The target is an archaeal glutaredoxin-like protein of the YruB family.

Target sequence: MTKEHKVSLYRTRSCIWCHKTAELFKEKGIKFKEVWVDQDHKAAQEMIKKSGQMGVPVIEIDGQIIVGYDVEAFKKLLKFN

Starting minibinder sequence: QFLSERVIRKALKKYEKIKGRIRPDRQYFIEVYDDGYVYFFFFYLDENGNVVLARVTREKVEKQN

Structure prediction before any mutation:
């Protein structure tokens, strides 16, 4: 039985893999917040601090950081098939 | 042209520092500070490994409160 998760997706408007992540989450019914790092310099700096690098997508799930489109990590942490 | 040669050169210098770590399944950005502005250069690698500049934006640098 999965609990509701606190999920944030750090992304830009032109990022294809960010779009794929968002679409996967929508398909699986995962509630998530989008953080637009191309519109918010403070958000971009926060992402770099949390993830140690400058690439998107970065996904935060209940405080855990996943860098990149890592479907296996998503499945494991969010408990979907 | 809203980008000066100085800003472009700074961006290229930063890109050179990270180009060996860039992966094709991500989009990256580089920040360049110049004359009270911060510039964001967004880019990715295409199928052939070429750098594609997706977008450049700028914002005024705010003082910390």
């Amino acid at each position: 039985m999965t609990k509701e998760h606190k999920v944030s997706l750090y992304r830009t408007r032109s990022c294809i893999w960010c779009h794929k992540t968002a679409e996967l989450f929508k398909e699986k019914g995962i509630k998530f917040k989008e953080v637009w790092v191309d519109q918010d310099h403070k958000a971009a700096q926060e992402m770099i601090k949390k993830s140690g690098q400058m690439g998107v997508p970065v996904i935060e799930i209940d405080g855990q950081i996943i860098v990149g489109y890592d479907v296996e990590a998503f499945k494991k942490l969010l408990k979907f098939n | 042209q809203f980008l000066s040669e100085r800003v472009i050169r700074k961006a290229l210098k930063k890109y050179e520092k990270i180009k060996g770590r860039i992966r094709p399944d991500r989009q990256y950005f580089i920040e360049v500070y110049d004359d009270g502005y911060v510039y964001f250069f967004f880019f990715y690698l295409d199928e052939n490994g070429n750098v594609v500049l997706a977008r450049v934006t700028r914002e005024k640098v705010e003082k910390q409160n």

All structures here are computed, and every verdict on binding comes from a prediction of the interface rather than a measurement.

The first candidate has glycine in place of the binder's Asp25, a loop residue resting on target Trp17, and aspartate in place of Glu31, which hydrogen-bonds from the first strand to target His41 and Gln45. It is a poorer predicted binder than the starting design, which remains the template, the best design so far. No reliable binding pose emerges; both shorter residues may fall short of their partners.

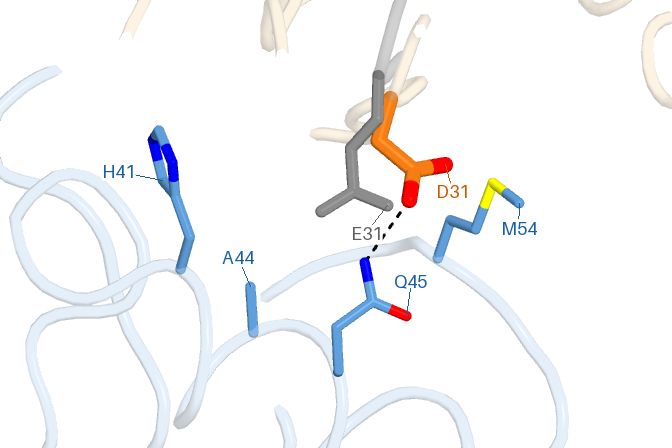
Aspartate (orange) in place of binder Glu31 (gray), with target His41, Ala44, Gln45 and Met54 in blue. Each close-up shows one of several predicted models, with close polar atoms joined by dashes; the text follows the consensus of the predictions, so the two can differ.

Next come phenylalanine in place of Tyr28, leucine in place of Phe29 and serine in place of Ala54. Tyr28 lies against target Met54 and Gly55, Phe29 against target Val37, Ala44, Met47 and Ile48, and Ala54 grazes target Ser14. The result is a poorer predicted binder. Its placement is uncertain, so contacts cannot explain the loss.

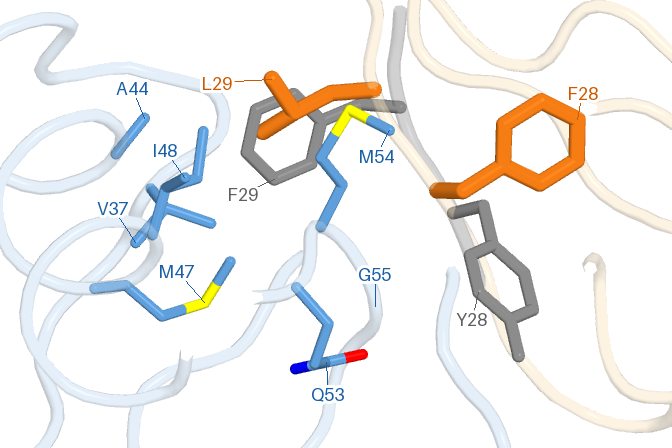
Leucine and phenylalanine in place of Phe29 and Tyr28, with target Val37, Met47, Met54 and Gly55.

Glycine in place of Pro24, which brushes target Trp17, is paired with lysine in place of Tyr33, which hydrogen-bonds to target His41. Predicted binding is about the same, and the template stays. Lys33 finds no lasting partner, but binder Phe40 gains contact with target Ala44, perhaps compensating.

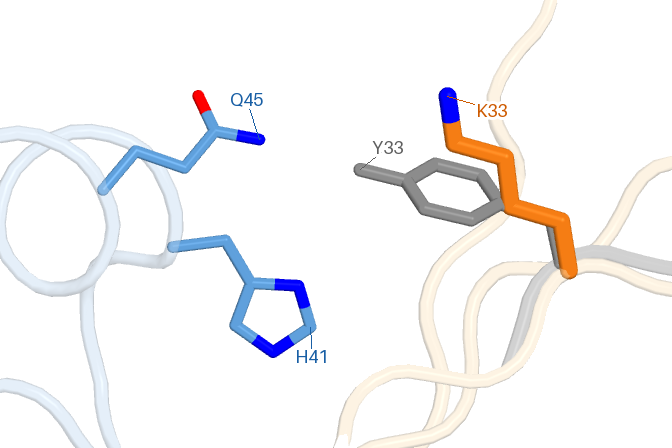
Lysine in place of Tyr33, with target His41 and Gln45.

Another candidate puts arginine in place of Tyr28, beside target Met54 and Gly55, and glutamine in place of Arg55, which forms a salt bridge with target Asp38. This is a poorer predicted binder, with no dependable pose. Losing either the aromatic packing or the charge pair could be responsible.

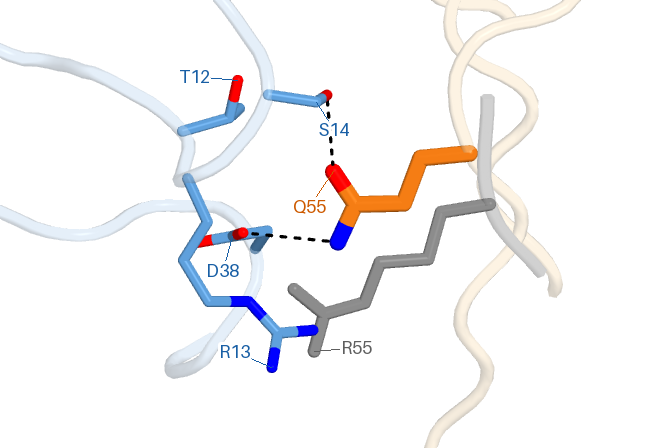
Glutamine in place of Arg55, with target Arg13, Ser14 and Asp38.

Leucine in place of Glu31 is tried alone, changing a hydrogen-bond partner of target His41 and Gln45. The candidate is a far better predicted binder and becomes the template. Leu31 rests against target Gln45, which now hydrogen-bonds to binder Tyr33. Target His41 gains packing from binder Val38 and a bond between its backbone and binder Glu59. This target helix probably favors a nonpolar neighbor over a carboxylate that is costly to withdraw from water.

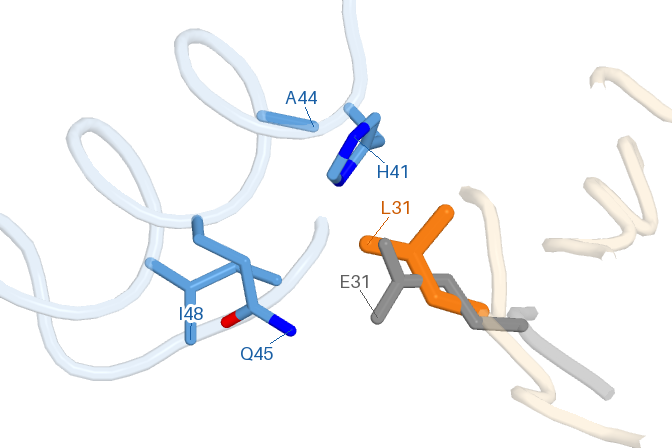
Leucine in place of Glu31, with target His41, Ala44, Gln45 and Ile48.

The new template receives leucine in place of Phe29, on the hydrophobic patch around target Met47, and glutamine in place of both Arg55 and Glu62. Arg55 now only skims target Ser14 and Asp38, and Glu62 has no regular partner. A poorer predicted binder results. Leu29 keeps the backbone bond to target Met54 but loses the side-chain packing, suggesting that its shape fits badly.

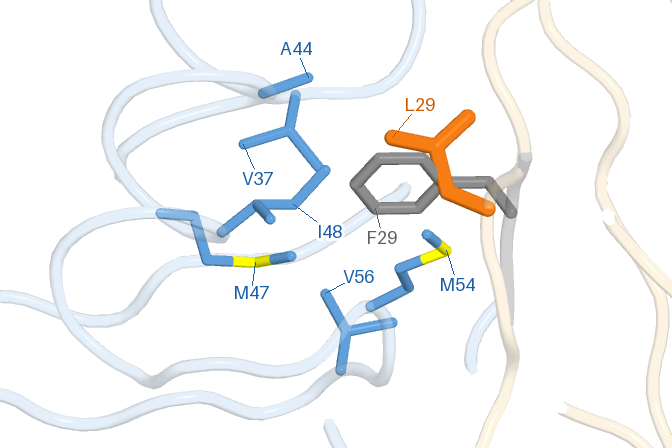
Leucine in place of Phe29, with target Val37, Ala44, Met47 and Ile48.

Glycine in place of Asp25, against target Trp17, now accompanies aspartate in place of Glu59, which reaches from the third strand to the backbone of target His41. The pair makes a far poorer predicted binder. Gly25 scarcely meets the tryptophan, and Asp59 only grazes target Gln39. Lost reach or a looser loop may contribute.

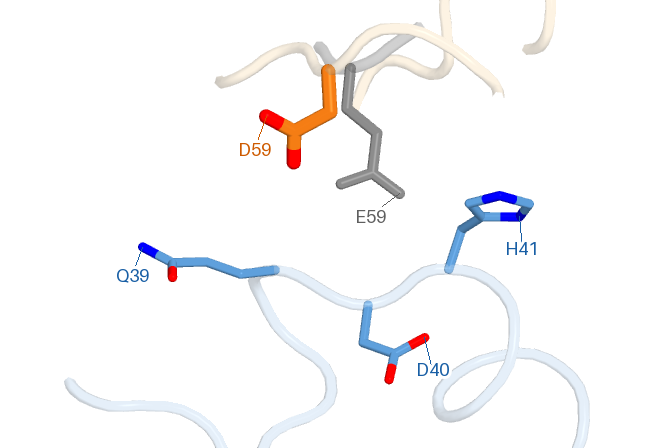
Aspartate in place of Glu59, with target Gln39, Asp40 and His41.

The next candidate has isoleucine in place of Leu31, which touches target Gln45, and glutamine in place of Phe42, which lies against target Asp38 from the second strand. It is a far poorer predicted binder. Gln42 contacts target Thr12 and hydrogen-bonds to target Ser14, but Ile31 hardly reaches the helix, and binder Tyr33 and Glu59 lose their bonds to target His41. Branching near the backbone may suit position 31 badly, although that substitution is not isolated.

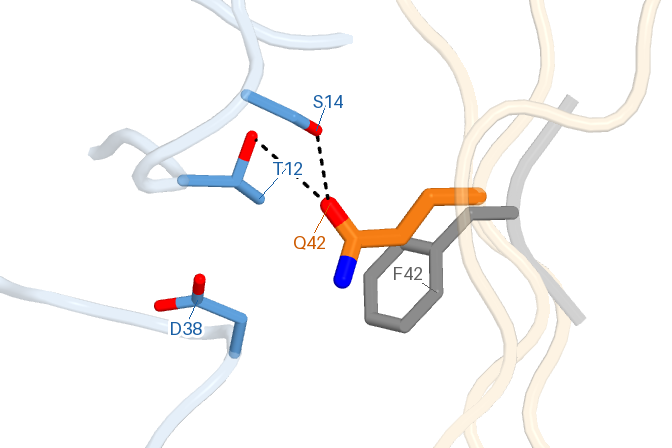
Glutamine in place of Phe42, with target Thr12, Ser14 and Asp38.

Leucine in place of Ile22, a loop residue without a stable target contact, comes with isoleucine in place of Phe29, on the target's hydrophobic patch. This is a better predicted binder, and both substitutions are carried forward. Ile29 packs against target Thr12 and Val37 and retains the backbone bond to target Met54, while binder Leu31 gains target His41. The compact side chain may let the sheet settle more closely.

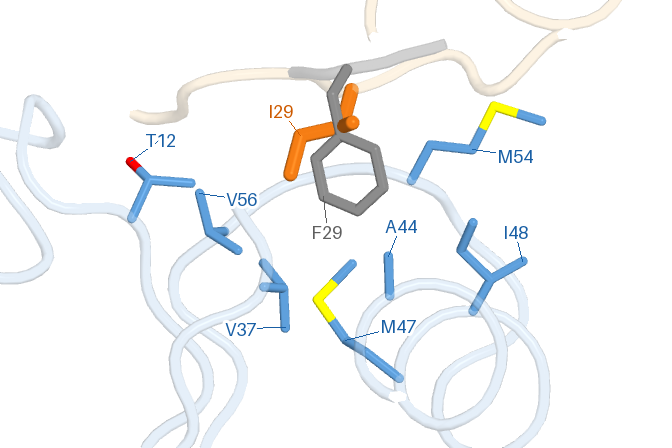
Isoleucine in place of Phe29, with target Thr12, Val37, Met47 and Met54.

Three substitutions are then combined: glutamate in place of Asp25, on target Trp17; methionine in place of Leu31, on target His41 and Ala44; and threonine in place of Val61, which brushes that histidine. Together they give a far poorer predicted binder. Glu25 keeps its contact, Met31 shifts to target Gln45, and Thr61 disengages. Binder Tyr28 and Tyr33 also lose contacts, so the longer methionine may displace the strand.

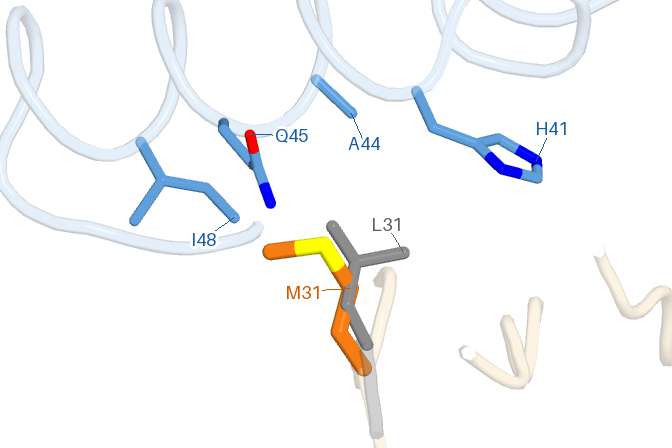
Methionine in place of Leu31, with target His41, Ala44 and Gln45.

Arginine in place of Pro24 joins isoleucine in place of Phe42 and glutamine in place of Glu59. Pro24 grazes target Trp17, Phe42 lies against target Asp38, and Glu59 now skims target Gln39 and Asp40. A better predicted binder emerges and becomes the template. Arg24 and Ile42 keep their predecessors' contacts, and Gln59 bonds to the backbone of target Gln39. Binder Arg55 regains its salt bridge to target Asp38, despite approaching the like-charged target Arg13. Removing negative charge beside the target's aspartates plausibly helps, though no single substitution can be credited.

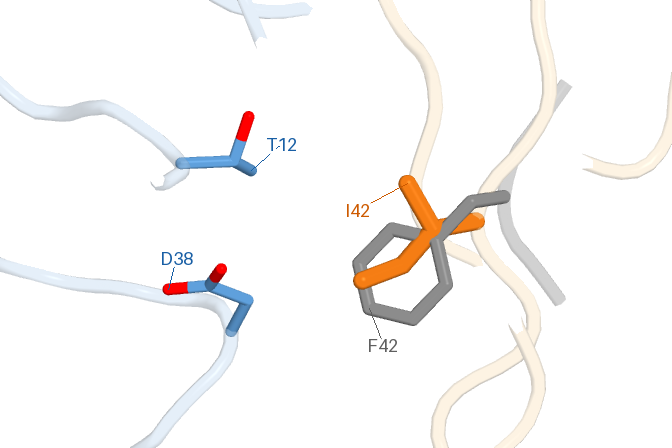
Isoleucine in place of Phe42, with target Thr12 and Asp38.

The following candidate has threonine in place of Arg26, which lies along target Val67 and Gly68; lysine in place of Gln59, bonded to target Gln39; and isoleucine in place of Val61, now against target His41. It proves a poorer predicted binder. Lys59 preserves the bond, but Thr26 touches target Gly55 instead and Ile61 loses the histidine. Reduced packing at the interface's edges is a likely cause.

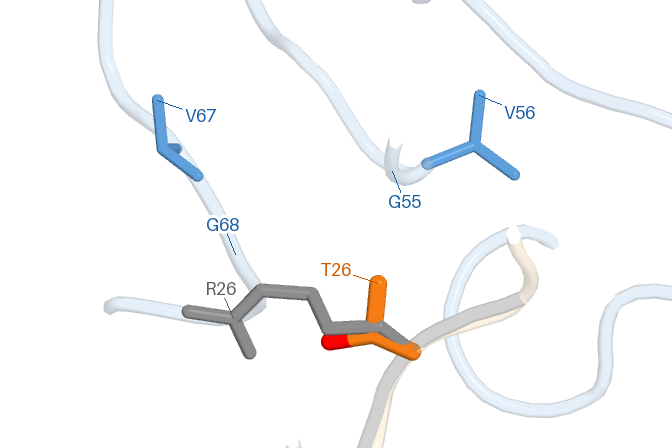
Threonine in place of Arg26, with target Gly55, Val67 and Gly68.

Phenylalanine in place of Tyr28, on target Met54 and Gly55, is combined with serine in place of Leu31, on target His41 and Ala44. The outcome is a far poorer predicted binder that cannot be placed reliably. Small, polar serine probably leaves the helix uncovered, although the missing tyrosine hydroxyl may also matter.

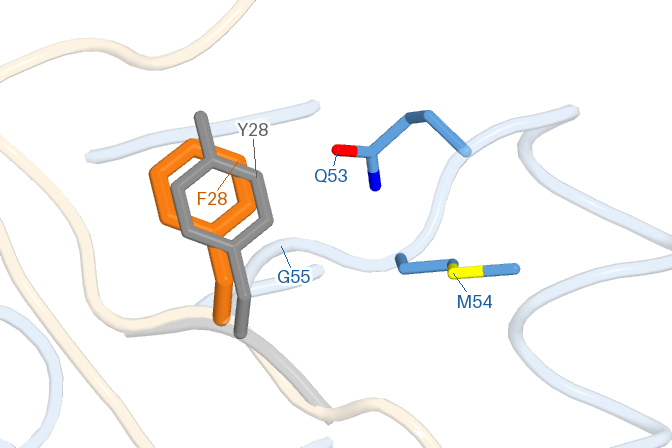
Phenylalanine in place of Tyr28, with target Gln53, Met54 and Gly55.

Phenylalanine returns in place of Ile29, which touches target Thr12 and Val37. With it come aspartate in place of Gly49, which has no steady partner, and isoleucine in place of Val61, on target His41. The candidate is a poorer predicted binder. Phe29 recovers its earlier packing, but binder Leu31 and Ile42 lose contacts and Ile61 only brushes the histidine. Filling one patch may come at the expense of neighboring ones.

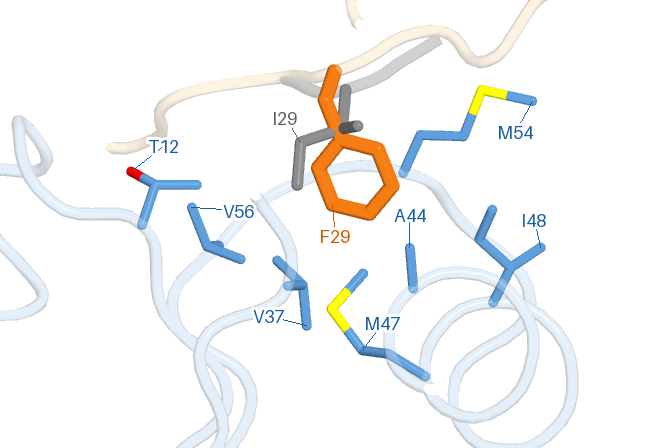
Phenylalanine in place of Ile29, with target Val37, Ala44, Met47 and Ile48.

Leucine in place of Ile30 alters a first-strand residue that grazes target Met54. The candidate is a comparable predicted binder, and the template is retained. Leu30 makes the same marginal contact, which probably explains the tolerance.

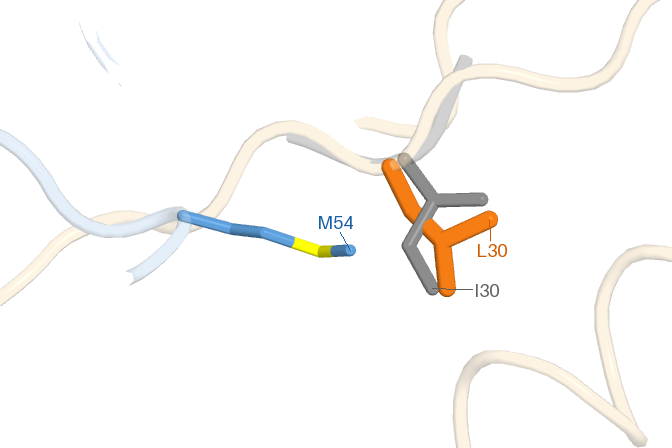
Leucine in place of Ile30, with target Met54.

Another candidate carries isoleucine in place of Asp25, asparagine in place of Gln27 and methionine in place of Tyr28. Asp25 touches target Trp17, and Tyr28 target Met54 and Gly55. Gln27 hydrogen-bonds to target Thr12 and Ser14, rests on target Cys15 and pairs backbones with target Val56. This is a far poorer predicted binder, lacking a trustworthy pose. Asparagine may be too short for that network, but the other substitutions could be as costly.

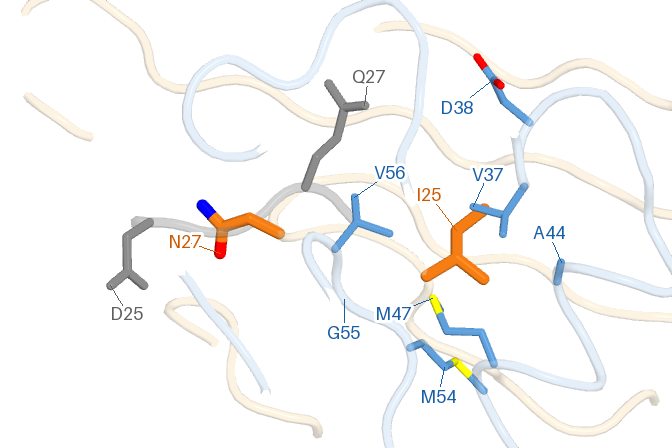
Asparagine and isoleucine in place of Gln27 and Asp25, laid onto the template's pose, with target Val37, Asp38, Met54 and Val56.

The best design overall is the last template, which carries the new residues Leu22, Arg24, Ile29, Leu31, Ile42 and Gln59. It is a far better predicted binder than the start, and its interface is modelled with confidence.

Final sequence: QFLSERVIRKALKKYEKIKGRLRRDRQYIILVYDDGYVYFFIFYLDENGNVVLARVTRQKVEKQN

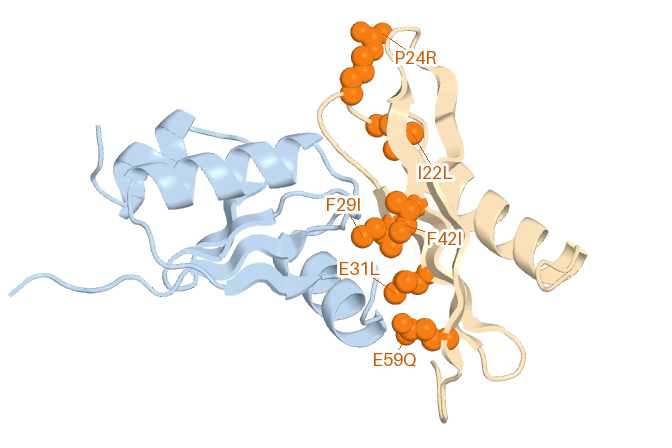
The final complex, with the target pale blue, the binder pale orange and the substituted side chains as orange spheres.

The predictions favor a binder whose residues 27 and 29 pair with the backbone of target Val56 and Met54. The clearest side-chain preference is leucine at 31, against target His41 and Ala44. The favored design also has compact, nonpolar isoleucines at 29 and 42, hydrogen-bonding glutamines at 27 and 59, aromatic packing from Tyr28 and Phe40, and Arg55 opposite target Asp38. Its Asp25, Arg26 and Val61 cover the edges.

The predictions disfavor an acidic residue at binder position 31. On the weaker evidence of combined substitutions, they also argue against serine, isoleucine or methionine there, leucine at 29, isoleucine at 61, and changes to residues 25 through 28.